# Nanobody design against a predicted transcriptional regulator from Eubacteriales

Target sequence: MAISYKKLWKMLIDKDLSKTELTRIAGLSTNAMAKLGRNEDVRVTTLEKLCTTLDCKLDDIVEFIPDQQQSERGD

Starting nanobody, numbered sequentially along the chain: EVQLVESGGGLVQPGGSLRLSCAASGRTSFLGRVGWFRQAPGQEREFVALISSFSDRTDYSDSAKGRFTISRDNAKNTVYLQMNSLKPEDTGVYFCAATLLGPPEYAYWGQGTQVTVSS

Predicted starting complex, target first:
Amino acid sequence: MAISYKKLWKMLIDKDLSKTELTRIAGLSTNAMAKLGRNEDVRVTTLEKLCTTLDCKLDDIVEFIPDQQQSERGD
Amino acid sequence: EVQLVESGGGLVQPGGSLRLSCAASGRTSFLGRVGWFRQAPGQEREFVALISSFSDRTDYSDSAKGRFTISRDNAKNTVYLQMNSLKPEDTGVYFCAATLLGPPEYAYWGQGTQVTVSS
């Protein structure tokens, strides 16, 4: 089971909002943002800050990808 | 700088429908929520509906639920309020308002559009 933040990046692209602006507005550390960019685990509080700032649900920004599906999409 | 311009108000009979539009211009990427408020003569401004700029989240006042629908068209930077089954108590000036990302306060307000529901 892997984590994807692809939905989050689509939101930013659609609304023309940069990662740098989001980091500042949501009060994230640069380390937390870097982990999000690498599809790594982050603290639940990081996800809470994102959802509060963007006025969205966790489902809007996080997706869990089954290992088999991940293999098909990894390239 | 963001400017909000409402349109679509008018005079309509009870039971009728109107669609309000709120066109946003300027630096709209930083808007968090867009909402509609209304004010009848002699009363305080009251919340009607909101939609999130980054998700499909909506919320409605008790008086709007089931009759009004808020939606948005991101390509046009426009938010709509479809008002059905209009009643005389829906009469008032309808304001579009928007928050910035982060703070919950509505930072931008339009000038308003008049809606009159009268037989």

All structures and binding changes described here came from computer prediction, not laboratory measurement.

## 1. P104R

With P104R in CDR3, the predicted bond with the target was stronger than in the starting design. Proline had made no steady contact. Arginine hydrogen-bonded to the backbone of target T52, lay against target D55 and formed a salt bridge with it, which probably explained the gain. Binder S53 lost its backbone hydrogen bond to target K15, and binder R57 its packing on target D55. This variant became the working design.

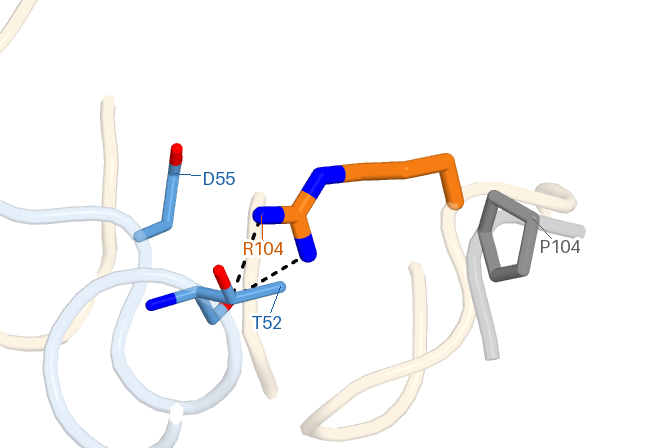
P104R beside target T52 and D55, with the old side chain in gray, the new one in orange and target residues in blue. In every panel, a dashed line is a polar contact in that particular model; some don't hold up in repeat predictions, and the text doesn't count them.

## 2. G32V

The G32V swap in CDR1 sharply decreased predicted affinity. Glycine had only grazed target D55, and the valine variant could not be placed reliably on the target. So slight a contact did not explain the loss, though a branched valine may have disturbed a loop shape that glycine allowed. The swap was dropped.

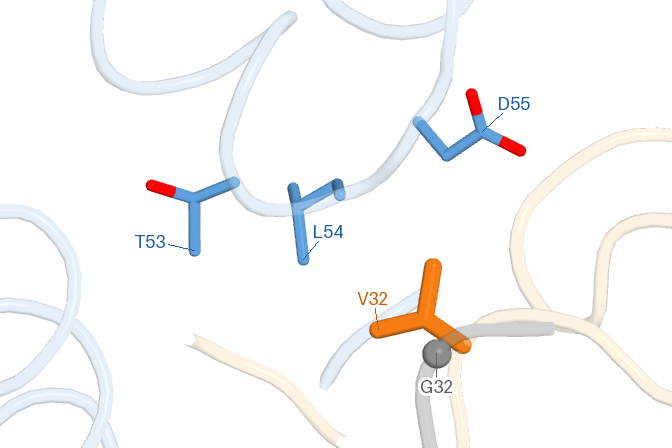
G32V with target T53, L54 and D55.

## 3. L101W and G102P

For L101W and G102P together in CDR3, predicted affinity fell far below the working design's. Leucine had rested on a largely hydrophobic patch of target L17, I25, T53 and L54, while glycine had brushed target T53. No dependable binding pose emerged. Tryptophan may have fitted the patch poorly, or proline may have bent the loop. Neither was kept.

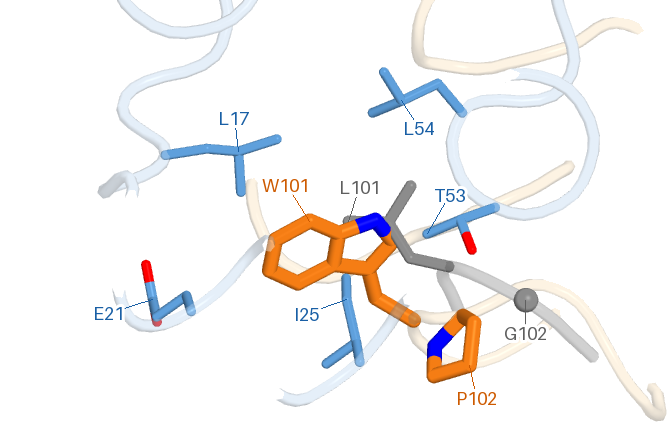
L101W and G102P with target L17, E21, I25, T53 and L54.

## 4. S29L and R104Y

Combining S29L in CDR1 with R104Y in CDR3 gave a much weaker predicted bond. Serine had hydrogen-bonded to the backbone of target K15 and D16, which a leucine side chain cannot do. Tyrosine lacked the charge for arginine's salt bridge with target D55. Either could have contributed to the uncertain pose, and both were discarded.

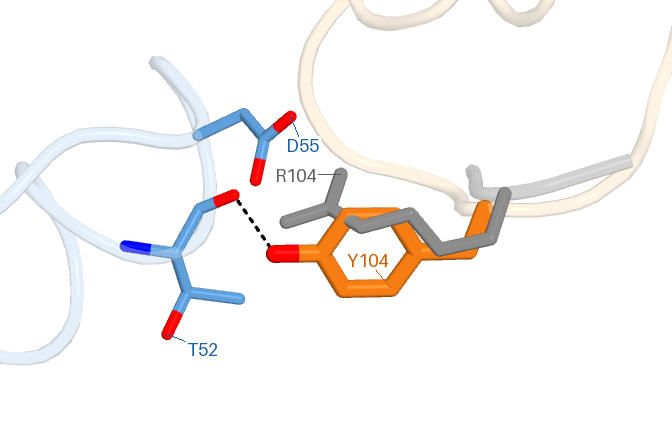
R104Y with target T52 and D55.

## 5. F30L

The F30L swap in CDR1 left predicted affinity about the same. Phenylalanine had packed against target L17, E21 and I25, whereas the smaller leucine only skimmed them. Binder S29 also lost its hydrogen bond to the backbone of target K15. Close packing here therefore seemed dispensable, at least with leucine, but the working design kept F30.

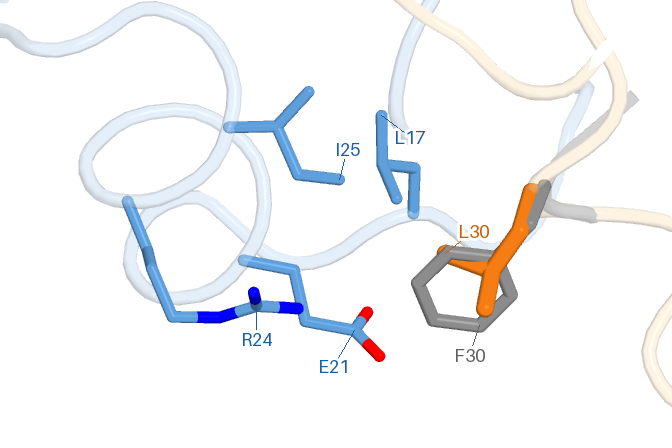
F30L with target L17, E21, R24 and I25.

## 6. F30I and L101N

Predicted affinity declined steeply with F30I in CDR1 and L101N in CDR3. Both original side chains had lain against target L17 and I25, and the variant had no convincing pose. Putting a polar asparagine on this hydrophobic surface was a plausible cause, although isoleucine's branching might also have mattered. Both swaps were rejected.

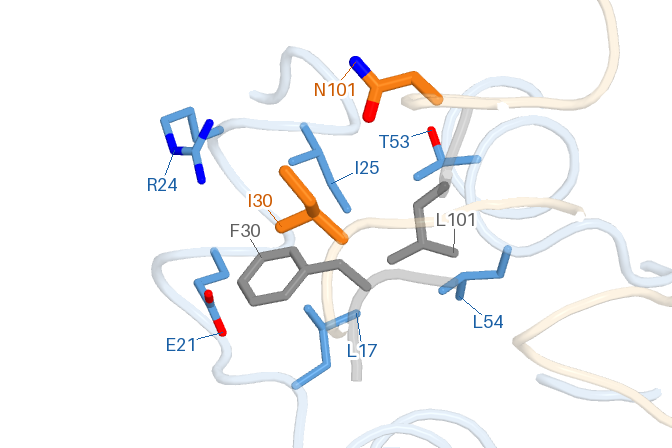
F30I and L101N with target L17, E21, R24, I25, T53 and L54.

## 7. S53W and F54Y

In the variant carrying S53W and F54Y in CDR2, the predicted bond was far stronger than in the working design. Serine had made only glancing contact with target K15. Tryptophan packed against that lysine and restored the backbone hydrogen bond to it. Tyrosine kept phenylalanine's contacts with target M11, K15, L17 and L54.

Binder S52 traded a hydrogen bond to the side chain of target D55 for one to the backbone of target L54. In the framework, N74 regained a hydrogen bond to target K15, while R72 came near that like charge again. A broad aromatic ring suits lysine's long side chain and may have helped, but neither swap was tested alone. Both entered the working design.

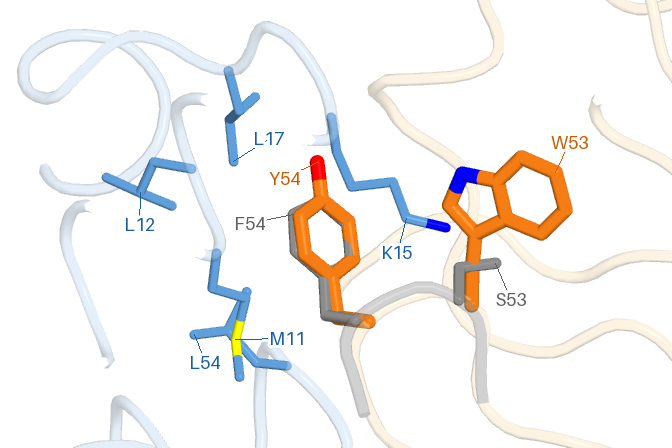
S53W and F54Y with target M11, L12, K15, L17 and L54.

## 8. F30K and R33L

Together, F30K and R33L in CDR1 greatly decreased predicted affinity. Lysine put a charge where phenylalanine had covered target L17, E21 and I25. Leucine removed the charge with which arginine had formed a salt bridge to target D55. The pose became unreliable, the two effects could not be separated, and the pair was dropped.

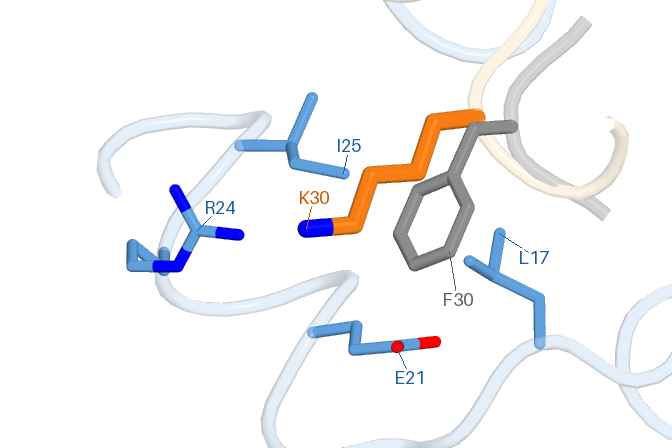
F30K with target L17, E21, R24 and I25.

## 9. Y54N

Y54N in CDR2 brought a large decline in predicted affinity. Tyrosine had spanned target M11, K15, L17 and L54, and with asparagine no trustworthy pose was found. A short, polar side chain probably could not cover this mostly nonpolar surface. Tyrosine stayed.

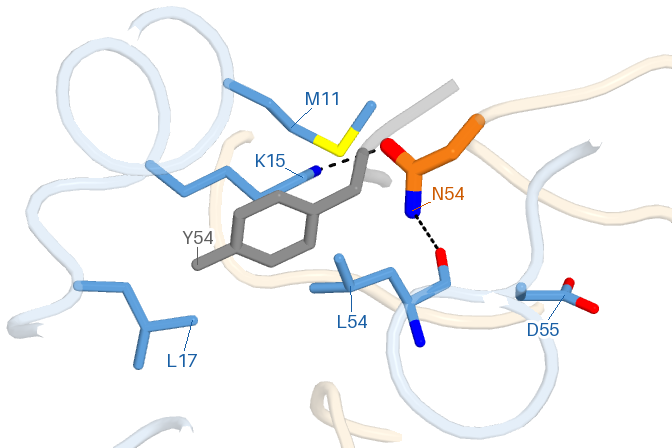
Y54N with target M11, K15, L17, L54 and D55.

## 10. F30L and R104I

With F30L in CDR1 and R104I in CDR3, the predicted bond was weaker than in the working design. Leucine only brushed target L17 and I25. Isoleucine made no lasting contact, giving up arginine's links to target T52 and D55, and binder S29 lost both hydrogen bonds to the target backbone. Since F30L had been about neutral in round 5, albeit in an earlier design, R104I was the likelier cause. Neither was carried forward.

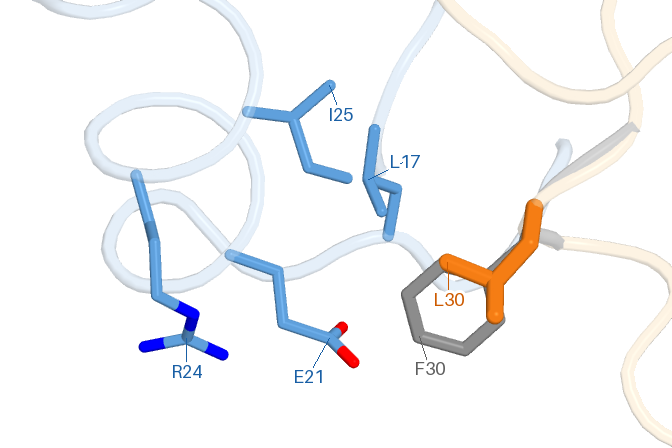
F30L with target L17, E21, R24 and I25.

## 11. Y54M

The Y54M swap in CDR2 decreased predicted affinity by a wide margin. Methionine still packed against target M11, K15 and L54, but no longer against target L17. Taken with round 9, this suggested that the site needed the breadth and rigidity of a ring as well as hydrophobic character. The working design was unchanged.

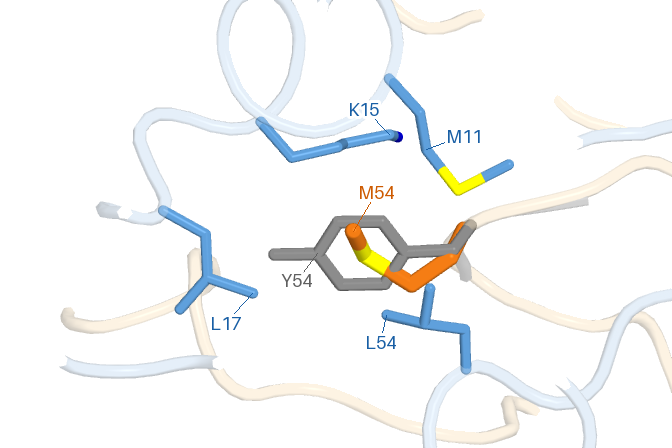
Y54M with target M11, K15, L17 and L54.

## 12. S55P

For S55P in CDR2, predicted affinity was far below the working design's. Serine had hydrogen-bonded to the backbone of target D55 and lain against target C56. Proline, which cannot donate a hydrogen bond, met target D60 instead. Binder S52 lost its bonds to the backbone of target L54 and D55, and binder W53 its bond to target K15.

New contacts appeared, from the backbone of binder S29 and L31 to target K15 and from binder R57 to target K57. The binder seemed to have shifted, at the cost of CDR2's hydrogen-bond network. Serine was retained.

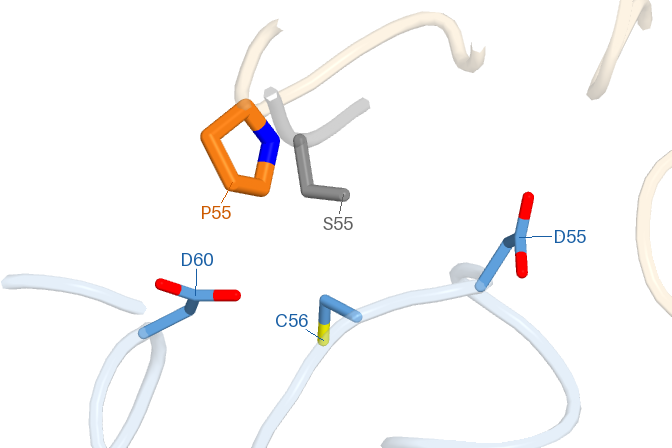
S55P with target D55, C56 and D60.

## 13. S52V and Y54N

In the S52V and Y54N variant, both swaps lying in CDR2, the predicted bond was much weaker. Valine lacked the hydroxyl of the serine that had bonded to the backbone of target L54 and D55, and asparagine again replaced the ring. The pose was uncertain. Y54N alone had done as much in round 9, so little could be learned about valine. Both were discarded.

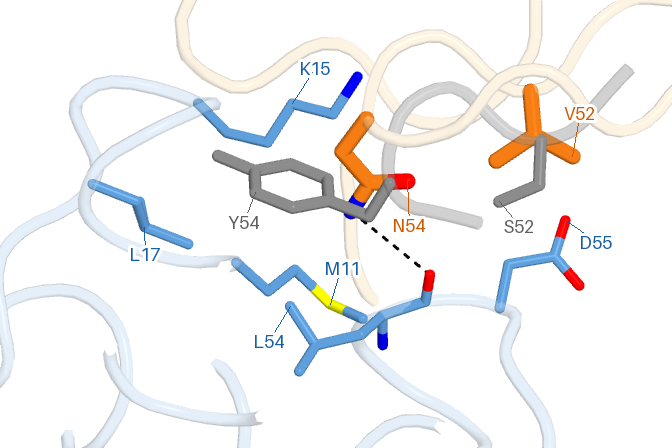
S52V and Y54N with target M11, K15, L17, L54 and D55.

## 14. R33Y and Y54V

R33Y in CDR1 and Y54V in CDR2 jointly caused a large drop in predicted affinity. The first removed a charged partner of target D55, and the second left a small side chain where a ring had covered target M11, K15, L17 and L54. No reliable pose remained. The result fitted the other losses at binder position 54, leaving the role of R33 unresolved. Neither was kept.

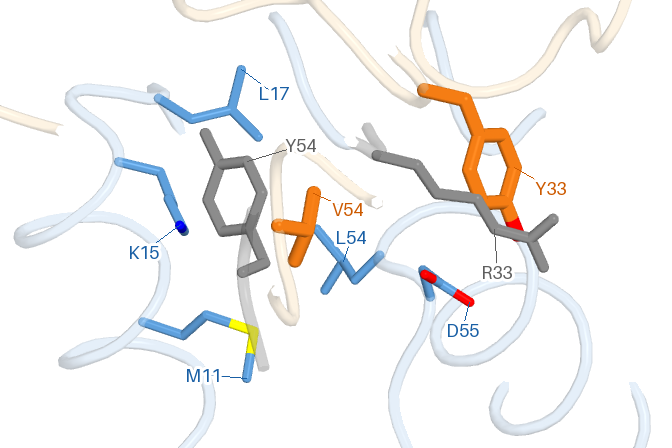
R33Y and Y54V with target M11, K15, L17, L54 and D55.

## 15. G32Y and G102S

Predicted affinity declined with G32Y in CDR1 and G102S in CDR3. Unlike glycine, tyrosine packed against target T53 and D55, while serine lost the other glycine's faint contact with target T53. Binder L101 came away from target L17 and T53. Binder S52 exchanged its bond to the backbone of target L54 for one to the side chain of target D55.

The added packing apparently did not repay these losses, and both swaps were dropped. Because a pose survived with tyrosine, size alone was unlikely to explain valine's effect in round 2.

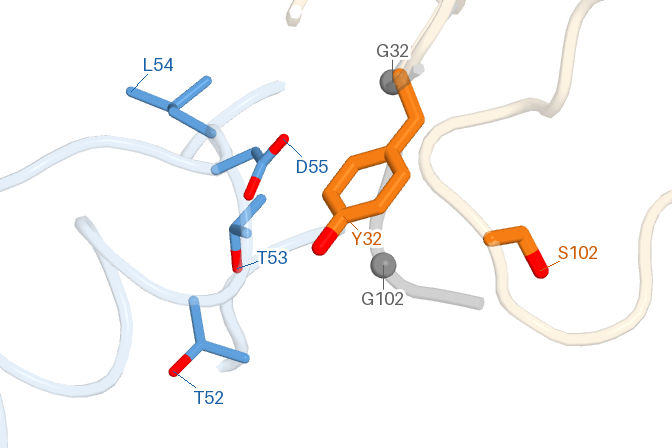
G32Y and G102S with target T52, T53, L54 and D55.

## 16. S52E

With S52E in CDR2, the predicted bond was far weaker than in the working design. Serine had sat against target D55, hydrogen-bonding to the backbone there and at target L54. The glutamate variant could not be positioned with confidence. A longer, negative side chain probably crowded the site and repelled the aspartate. Serine stayed.

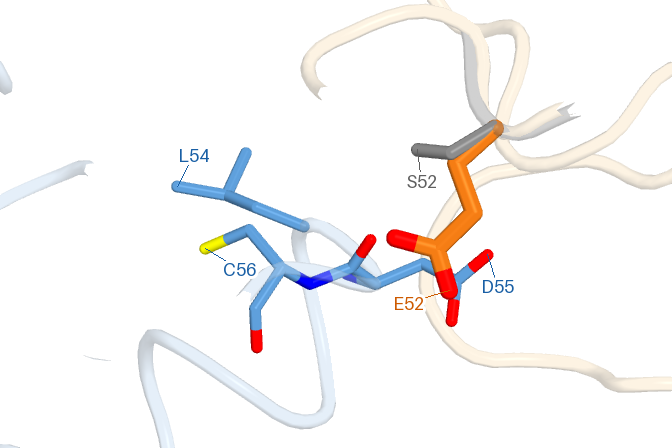
S52E, laid onto the earlier design's pose, with target L54, D55 and C56.

## 17. L101F

The L101F swap in CDR3 sharply decreased predicted affinity. Leucine had fitted against target L17, I25, T53 and L54, but phenylalanine yielded no credible pose despite also being hydrophobic. Along with the paired swaps in rounds 3 and 6, this suggested a site selective for leucine's size and shape. The swap was rejected.

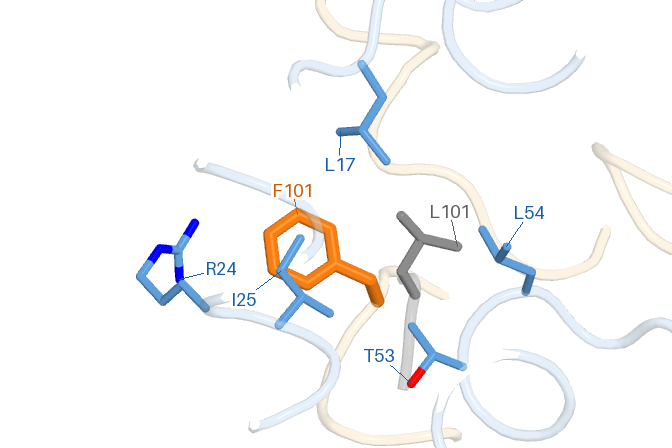
L101F, laid onto the earlier design's pose, with target L17, R24, I25, T53 and L54.

## The best design and what the predictions favored

The best design came from round 7 and carried S53W, F54Y and P104R. Its predicted binding was far stronger than the starting design's, though the modelled interface was only moderately confident.

Final sequence: EVQLVESGGGLVQPGGSLRLSCAASGRTSFLGRVGWFRQAPGQEREFVALISWYSDRTDYSDSAKGRFTISRDNAKNTVYLQMNSLKPEDTGVYFCAATLLGPREYAYWGQGTQVTVSS

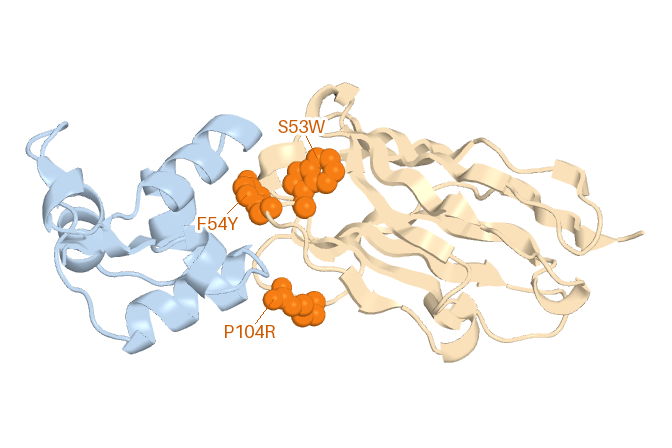
The whole final complex, with the target in pale blue, the binder in pale orange and side chains that differ from the start as orange spheres.

The predictions favored two closely fitted hydrophobic contacts: an aromatic ring at binder position 54 over target M11, K15, L17 and L54, and leucine at binder position 101 on target L17, I25, T53 and L54. Binder W53 against target K15 was favored in combination with Y54. Binder position 30 was more forgiving, accepting phenylalanine or leucine.

Around target D55, they favored positive charge and small hydrogen-bond donors. Binder R33, R57 and R104 all formed salt bridges with it, although only R104 had support from a single swap. Serines at binder positions 52 and 55 held the target backbone nearby, and binder S29 did likewise at target K15 and D16.

The predictions argued against acid at binder position 52, proline at 55, non-aromatic side chains at 54, a ring at 101 and valine at 32. Glycine remained the safest choice at binder positions 32 and 102.